The starting design is a nanobody against a BON domain-containing protein from an unclassified Rhizobium.

Target: MVYKERTFFGTDPGDAAANQPADLEARVADTLAAMRDAEVSDVSVVARGSTIVLAGFIGSPDEADRAVDAAKSVEGVDAVINQMTIPPLRG

Starting nanobody: QVQLQESGGGLVQAGGSLRLSCAASGSTVSDNTMGWYRQAPGKQRELVAAIFIGGSTFYANSVKGRFTISRDNAANTVYLQMNSLKPEDTAVYYCNVTVDLDYYTVRHYWGQGTQVTVSS

This is the structural model for those sequences.
């Protein structure tokens, strides 16, 4: 069912969209994508309840810290697990 | 023990400016991520701006170029300068601090909110 529970989202006016993991994942991803001082196109965001797991590749420790801080700042996020890899940029 | 005290909201005509303030106690604004959220009637609360521990900033696309977040570490206060206000900016604005509890977990503390109303 496309919208079985759809309910889709209980995101209609007044609904507590922040309580749904898919909405949390999307809001975190949107927040990361709007960052100007970090390249996050290779970062994946997975929500498990109120916990966000960040994985994939990021360009520097400072960018990883900013991505983690940005994810932590999103309403509904109680925890962030950093599994991102910083690939060696110098051979 | 963390307390956030907001001020500076009010009524303003479209095109006008307001500066919101958030005085913090029980937490140091330079040691934590500070943010501003807003919630318009019938809408989800959205992150508007944040200033991270290192001083870098985030802005929602809807406010880029018009809003500026800053902090005064001596006053332990975070500001949101809102310029070129539009009726769409009408909302209750909330100050937020995100405090690390351990490696992974955080706690969010919120102010009471301050109403901003932008009339055409």
């Amino acid at each position: 069912m496309v919208y079985k529970e759809r309910t889709f989202f209980g995101t209609d006016p007044g609904d507590a969209a922040a309580n749904q993991p898919a909405d949390l994942e999307a809001r975190v991803a949107d927040t990361l994508a709007a960052m100007r001082d970090a390249e996050v196109s290779d970062v994946s965001v997975v929500a498990r309840g109120s916990t966000i797991v960040l994985a994939g590749f990021i360009g520097s420790p400072d960018e990883a810290d900013r991505a983690v801080d940005a994810a932590k700042s999103v309403e509904g996020v109680d925890a962030v697990i950093n599994q991102m890899t910083i690939p060696p940029l110098r051979g | 023990q963390v307390q956030l005290q907001e001020s500076g909201g009010g009524l303003v005509q479209a095109g006008g400016s307001l500066r919101l303030s958030c005085a913090a106690s029980g937490s140091t604004v330079s040691d934590n991520t500070m943010g501003w959220y807003r919630q318009a009637p019938g809408k989800q609360r959205e992150l508007v701006a944040a200033i991270f521990i290192g001083g870098s900033t985030f802005y929602a696309n809807s406010v880029k170029g018009r809003f500026t977040i800053s902090r005064d570490n001596a006053a332990n206060t975070v500001y949101l300068q809102m310029n070129s206000l539009k009726p769409e900016d009408t909302a209750v604005y909330y100050c937020n601090v995100t405090v690390d509890l351990d490696y992974y977990t955080v706690r969010h503390y919120w102010g009471q909110g301050t109403q901003v109303t932008v009339s055409s």

Numbering is sequential along each chain, and every change is to the nanobody. Structures and binding effects are all modeled, with nothing tested experimentally.

In CDR2, F52 rests on the target's helical D69 and A70, and F58 on its T31 and A34. CDR3 pairs backbones with target D78 and V80, while its D100 forms a salt bridge with target K72. Framework Y37, R45 and W110 gather around target E75.

## Design 1: F52V and V106H

With F52V and V106H, the nanobody is predicted to bind far more loosely than the starting design. Valine shortens the reach toward target D69 and A70, while histidine puts a polar ring where V106 lies against target K72 and D78. No reliable pose emerges, and either change could be responsible.

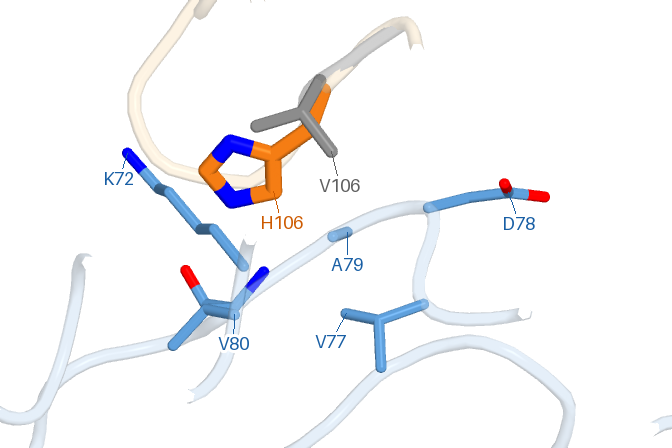
V106H is overlaid on the earlier pose near target K72 and D78, with the old side chain gray, the new one orange and target residues blue. Each close-up shows one of several predicted models, with close polar atoms joined by dashes; a bond that most other predictions lack is treated as absent in the text.

## Design 2: F52L and F58Y

For F52L with F58Y, the predicted verdict is reduced binding. Leucine removes the flat ring over target D69 and A70, and tyrosine adds a hydroxyl near target T31 and A34. Both are conservative swaps, yet the placement becomes uncertain, leaving no new contacts to interpret.

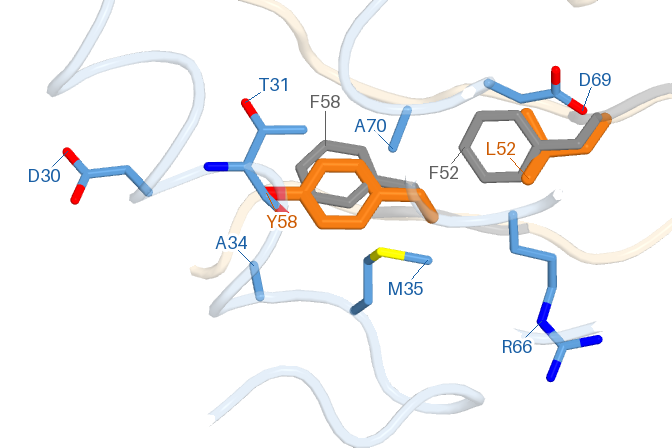
F52L and F58Y are overlaid on the earlier pose near target T31, A34, D69 and A70.

## Design 3: D100Y and H108N

Putting D100Y and H108N into CDR3 strongly disfavors binding in the model. Tyrosine cannot keep the salt bridge to target K72, and asparagine may not reproduce histidine's hydrogen bonds to the target backbone at K72 and V77. The pose is too uncertain to check.

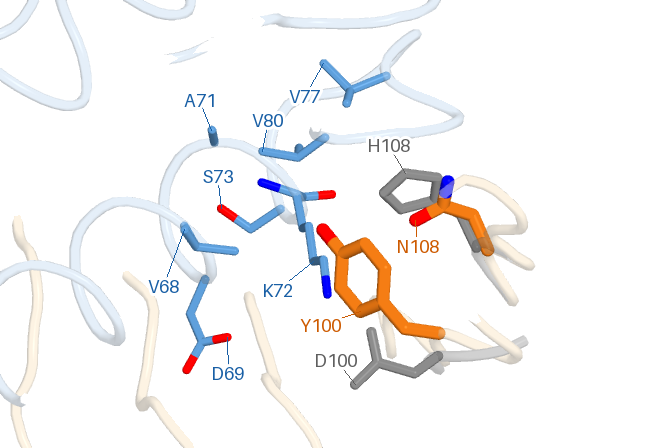
D100Y and H108N are overlaid on the earlier pose near target K72, S73 and V77.

## Design 4: Y104R and V106P

Y104R plus V106P seems to hurt predicted binding, and the docking is unresolved. The original residues pair backbones with target V80 and D78, respectively. Proline has no amide hydrogen to donate, which could disrupt that pairing, though arginine replacing the ring against target I81 may also contribute.

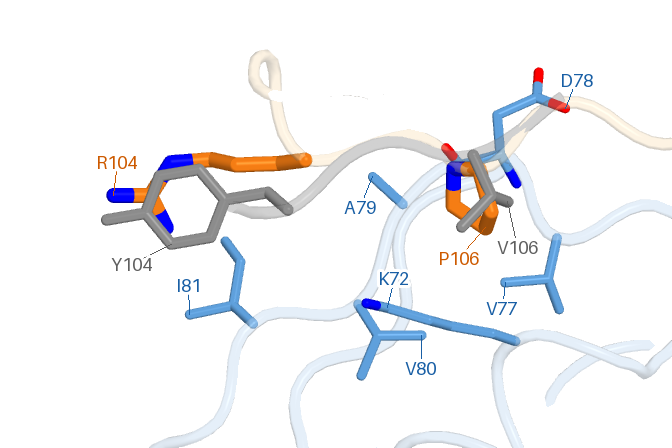
Y104R and V106P are overlaid on the earlier pose near target D78, V80 and I81.

## Design 5: S56T and Y104V

Once S56T and Y104V go in, predicted binding stays about the same, so neither is kept. T56 preserves serine's hydrogen bond to target D37 and adds contact with target R66. V104 leans on target V80 instead of I81 but keeps the backbone bond, suggesting that this matters more than the ring.

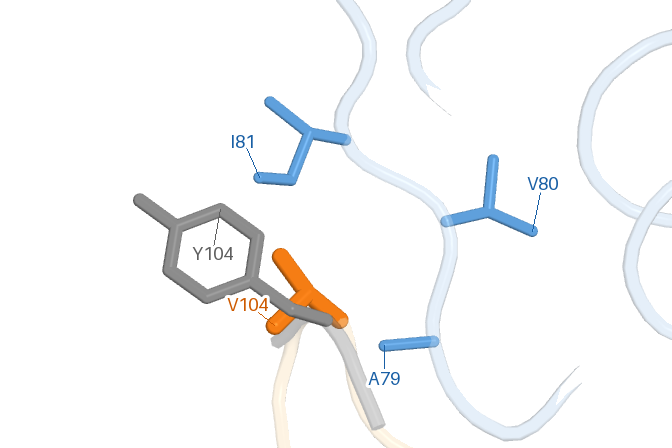
Y104V is shown beside target A79, V80 and I81.

## Design 6: F52Y and Y59G

With F52Y and Y59G, the result is a far tighter predicted binder, and it becomes the running best. Y52 covers target D69 and A70 as phenylalanine did, while G59 gives up a glancing contact with target A34. Elsewhere, the backbone of nanobody Y103 gains a hydrogen bond to target K72. A hydroxyl may suit this partly polar helix, but the two changes are not separated.

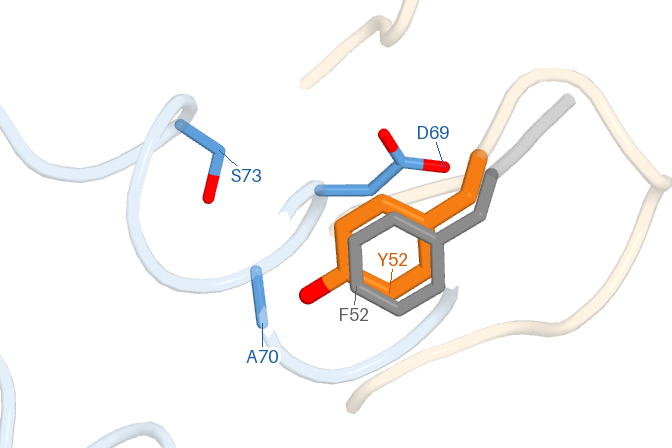
F52Y is shown beside target D69, A70 and S73.

## Design 7: Y52E and T105L

The computed verdict on Y52E and T105L is sharply reduced binding. No dependable pose remains. T105 only grazed target D78 and A79, so I suspect the glutamate, which replaces a ring with negative charge beside target D69.

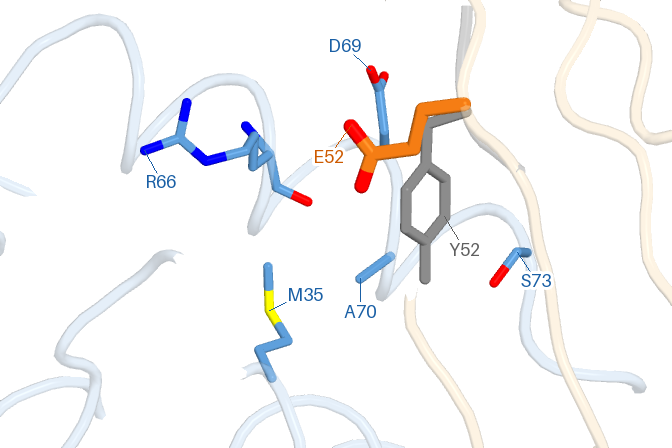
Y52E is overlaid on the earlier pose near target D69, A70 and S73.

## Design 8: D100E and Y103D

D100E and Y103D together favor binding in the model, making this the running best. E100 keeps the salt bridge to target K72, despite approaching the like-charged target D69. D103 retains the backbone hydrogen bond to K72, while nanobody Y104 loses contact with target I81. Longer reach at 100 or extra negative charge near the lysine could explain the gain.

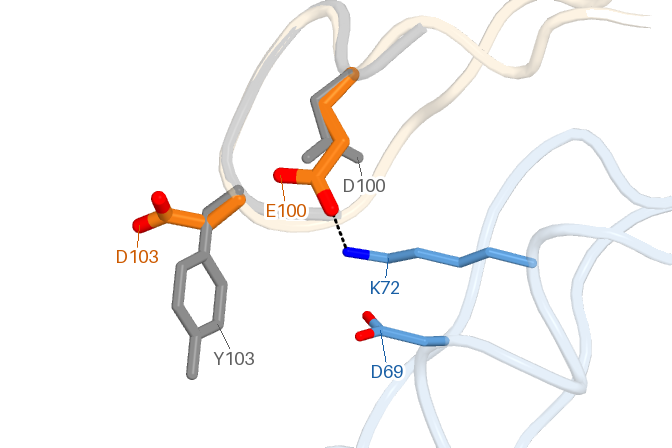
D100E and Y103D are shown with target D69 and K72.

## Design 9: Y52F and T98I

Y52F with T98I appears to hurt predicted binding. F52 still covers target D69 and A70, and I98 adds target S73 to threonine's contact with K72. The contacts don't explain the decline, though the missing hydroxyl at 52 is a candidate.

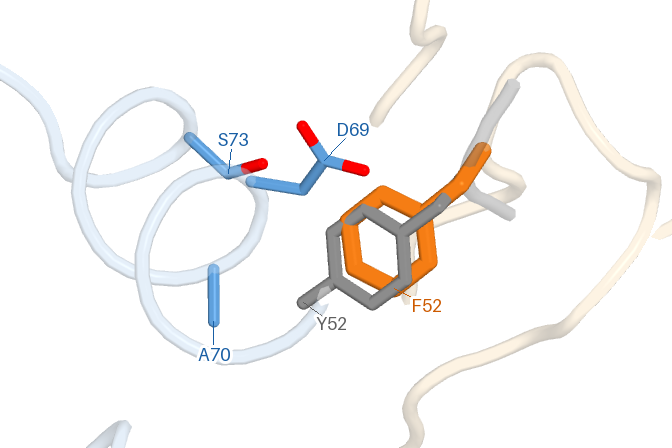
Y52F is shown beside target D69, A70 and S73.

## Design 10: Y52F and Y104M

Once Y52F and Y104M are introduced, the modeled interaction weakens. F52 keeps the same target partners, and M104 keeps the backbone bond to target V80. Since Y52F is shared with the previous design, tyrosine looks preferable at 52, although the reversal is never tested alone.

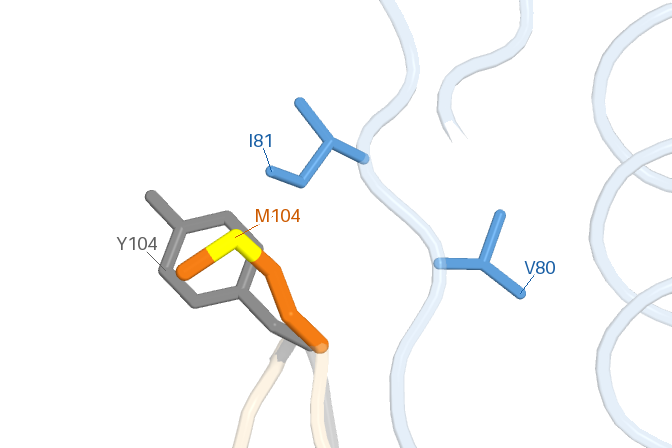
Y104M is shown beside target V80 and I81.

## Design 11: Y52I and S56D

With Y52I and S56D, the nanobody is expected to bind far more loosely than the running best. The model cannot place it with confidence. Isoleucine removes the ring from target D69 and A70, and aspartate may be repelled by target D37, which serine brushed along with R66.

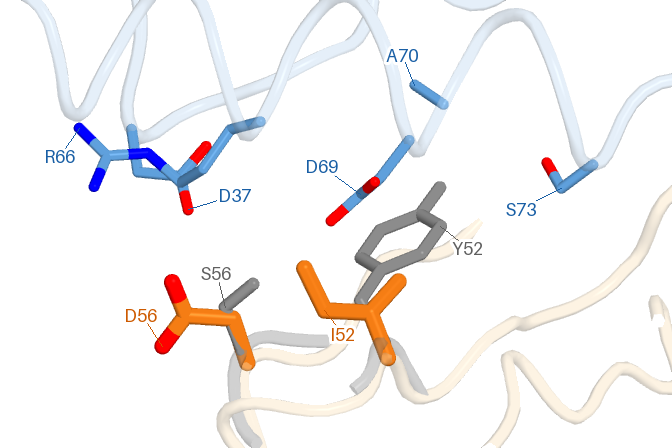
Y52I and S56D are overlaid on the earlier pose near target D37, R66, D69 and A70.

## Design 12: T98Y and E100A

For T98Y and E100A, the prediction is greatly reduced binding. Both positions touched target K72: alanine cannot form the salt bridge, and tyrosine may be too bulky for threonine's spot. Without a trustworthy pose, both explanations stay tentative.

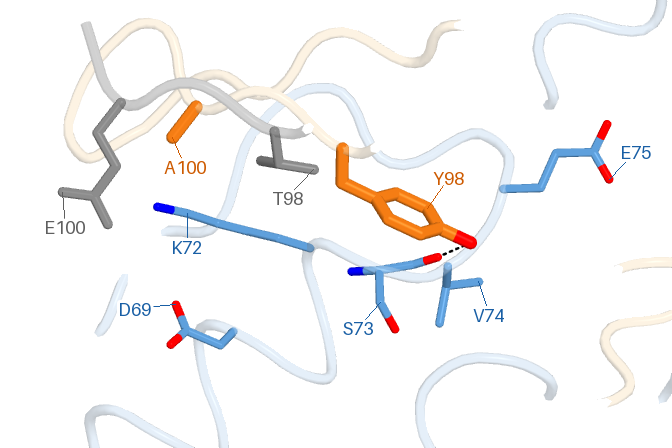
T98Y and E100A are shown with target D69, K72 and S73.

## Design 13: E100I and T105S

E100I and T105S in CDR3 strongly disfavor modeled binding. The nanobody docks differently, with I100 against target V46, R48 and V53, and S105 skimming target Q83 instead of D78 and A79. The salt bridge to target K72 is gone, suggesting it helps hold the original orientation.

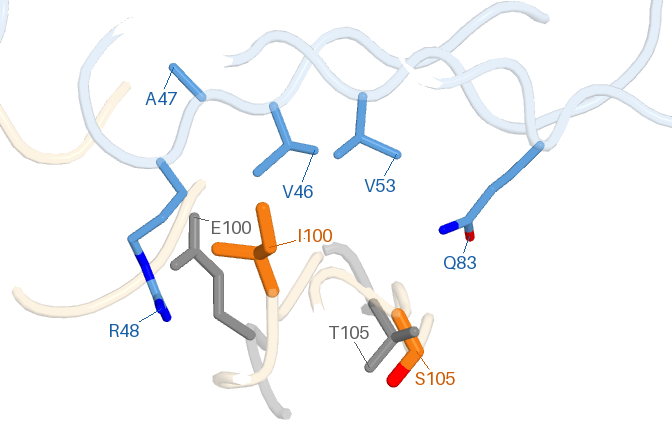
E100I and T105S are shown near target V46, R48, V53 and Q83, with the old binder overlaid on the new pose.

## Design 14: Y52F and S56G

Y52F plus S56G seems to hurt predicted binding badly. F52 holds target D69 but loses A70, G56 drops serine's light contacts with target D37 and R66, and nanobody T98 leaves target K72. Glycine may loosen CDR2, compounding the loss of the hydroxyl.

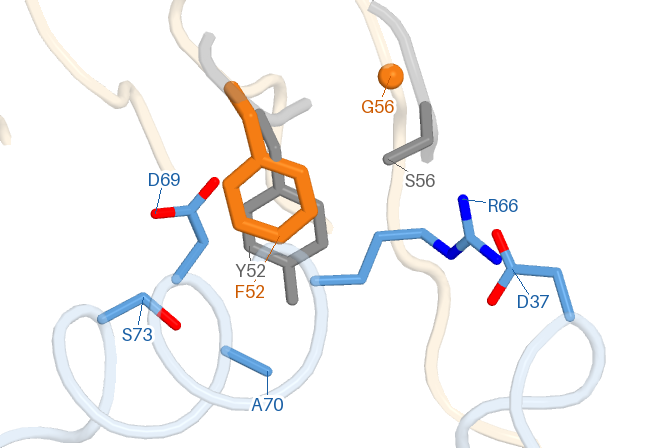
Y52F and S56G are shown with target D37, R66, D69 and A70.

## Design 15: T98S and V106N

Once T98S and V106N go in, the computed interaction weakens greatly and the pose becomes unreliable. Both original side chains lay against target K72. Their more polar replacements probably offer less to the hydrocarbon stem of that lysine.

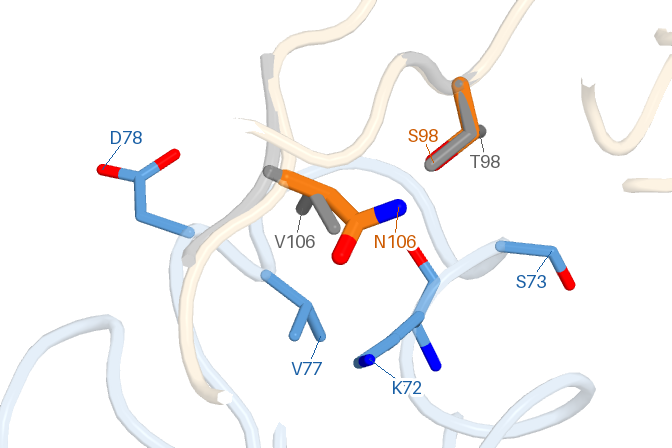
T98S and V106N are overlaid on the earlier pose near target K72, S73 and D78.

## Design 16: F58I and N96L

F58I with N96L gives a much looser predicted binder. I58 touches target A34 and M35 but loses T31, and nanobody K64 no longer lies against target R36. L96 grazes target S73 just as asparagine did, so the lost ring at 58 is the more visible suspect.

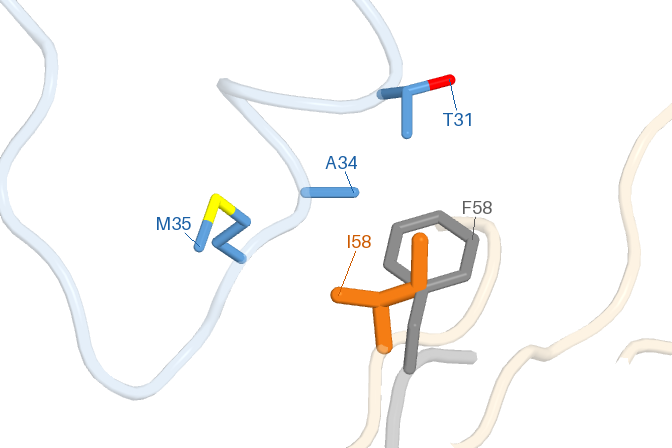
F58I is shown beside target T31, A34 and M35.

## Design 17: N96L and V106Y

The modeled verdict on N96L and V106Y is far weaker binding. The placement is doubtful, but tyrosine may crowd valine's site against target K72 and D78. N96L, beside target S73, also appeared in the previous design and cannot be cleared.

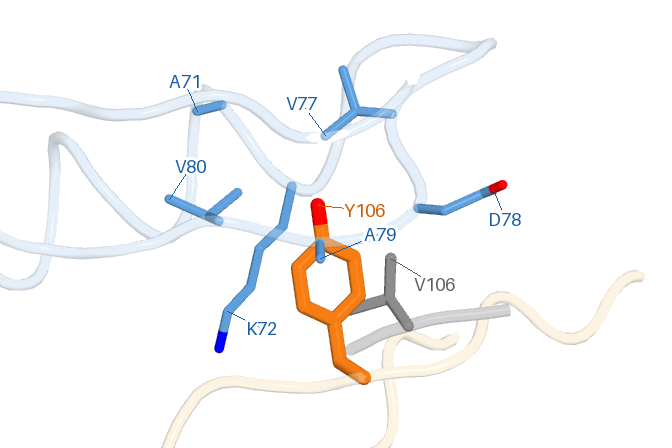
V106Y is shown near target K72, V77 and D78.

## Design 18: G59Y and T98I

G59Y and T98I together favor predicted binding and become the running best. I98 sits on target S73 rather than K72, and the restored Y59 brushes target A34. Nanobody Y52 gives up target A70 but gains a hydrogen bond to S73. In the framework, L47 now meets S73 and R45 lies against target E75, while Y37 loses E75.

This suggests that G59 was not essential in design 6, and that Y52F was the likelier liability in design 9.

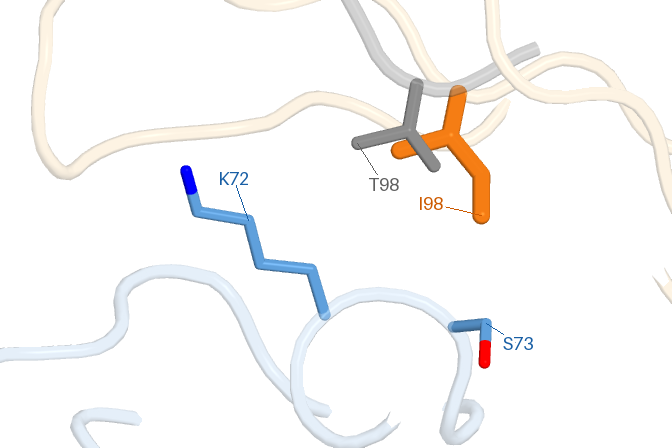
T98I is shown beside target K72 and S73.

## Design 19: L101T and V106N

L101T with V106N appears to hurt predicted binding severely, leaving no convincing pose. L101 had no consistent target contact, whereas V106 lay against target K72 and D78. Asparagine at 106 is the likelier cause, as in design 15, though L101 might help shape the loop.

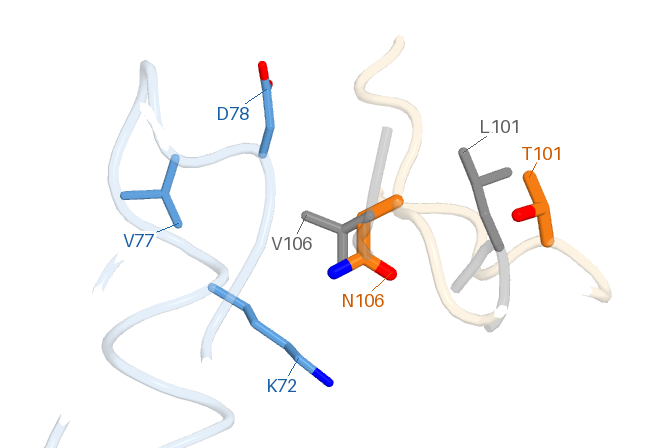
L101T and V106N are overlaid on the earlier pose, with target K72, V77 and D78 drawn.

## The overall best

Design 18 is the overall best, carrying F52Y, T98I, D100E and Y103D. It is predicted to bind far better than the start, with a confidently modeled interface.

Final nanobody: QVQLQESGGGLVQAGGSLRLSCAASGSTVSDNTMGWYRQAPGKQRELVAAIYIGGSTFYANSVKGRFTISRDNAANTVYLQMNSLKPEDTAVYYCNVIVELDDYTVRHYWGQGTQVTVSS

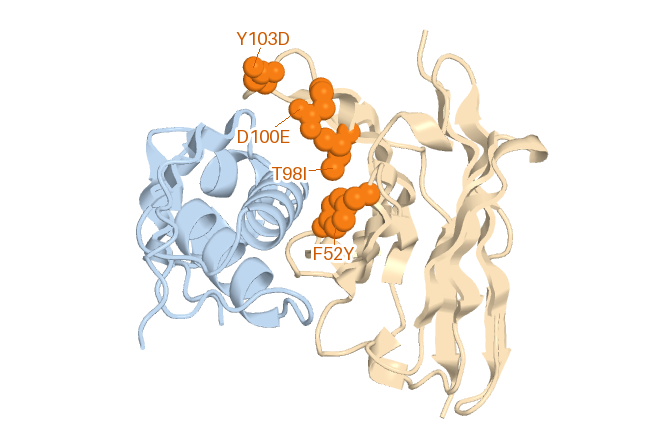
The final complex has the target pale blue, the binder pale orange and side chains that differ from the start as orange spheres.

## What this target wants

The predictions favor a binder built around target K72 and S73. That means an acid at nanobody position 100, compact valine at 106 against the lysine, and H108 bonding to the lysine's backbone. At 52 they favor tyrosine, whose ring covers target D69 and whose hydroxyl can reach S73. I98 and D103 fit this arrangement, though neither is tested alone.

Around that core, the models favor keeping F58 on target T31, A34 and M35, the R45 salt bridge to target E75, and the backbone pairing of nanobody 104 and 106 with target V80 and D78. The side chain at 104 looks more negotiable.

Since all changes came in pairs, the warnings are inferences: avoid losing the rings at 52 and 58, removing the charge at 100, or putting bulky or polar residues, or proline, at 106.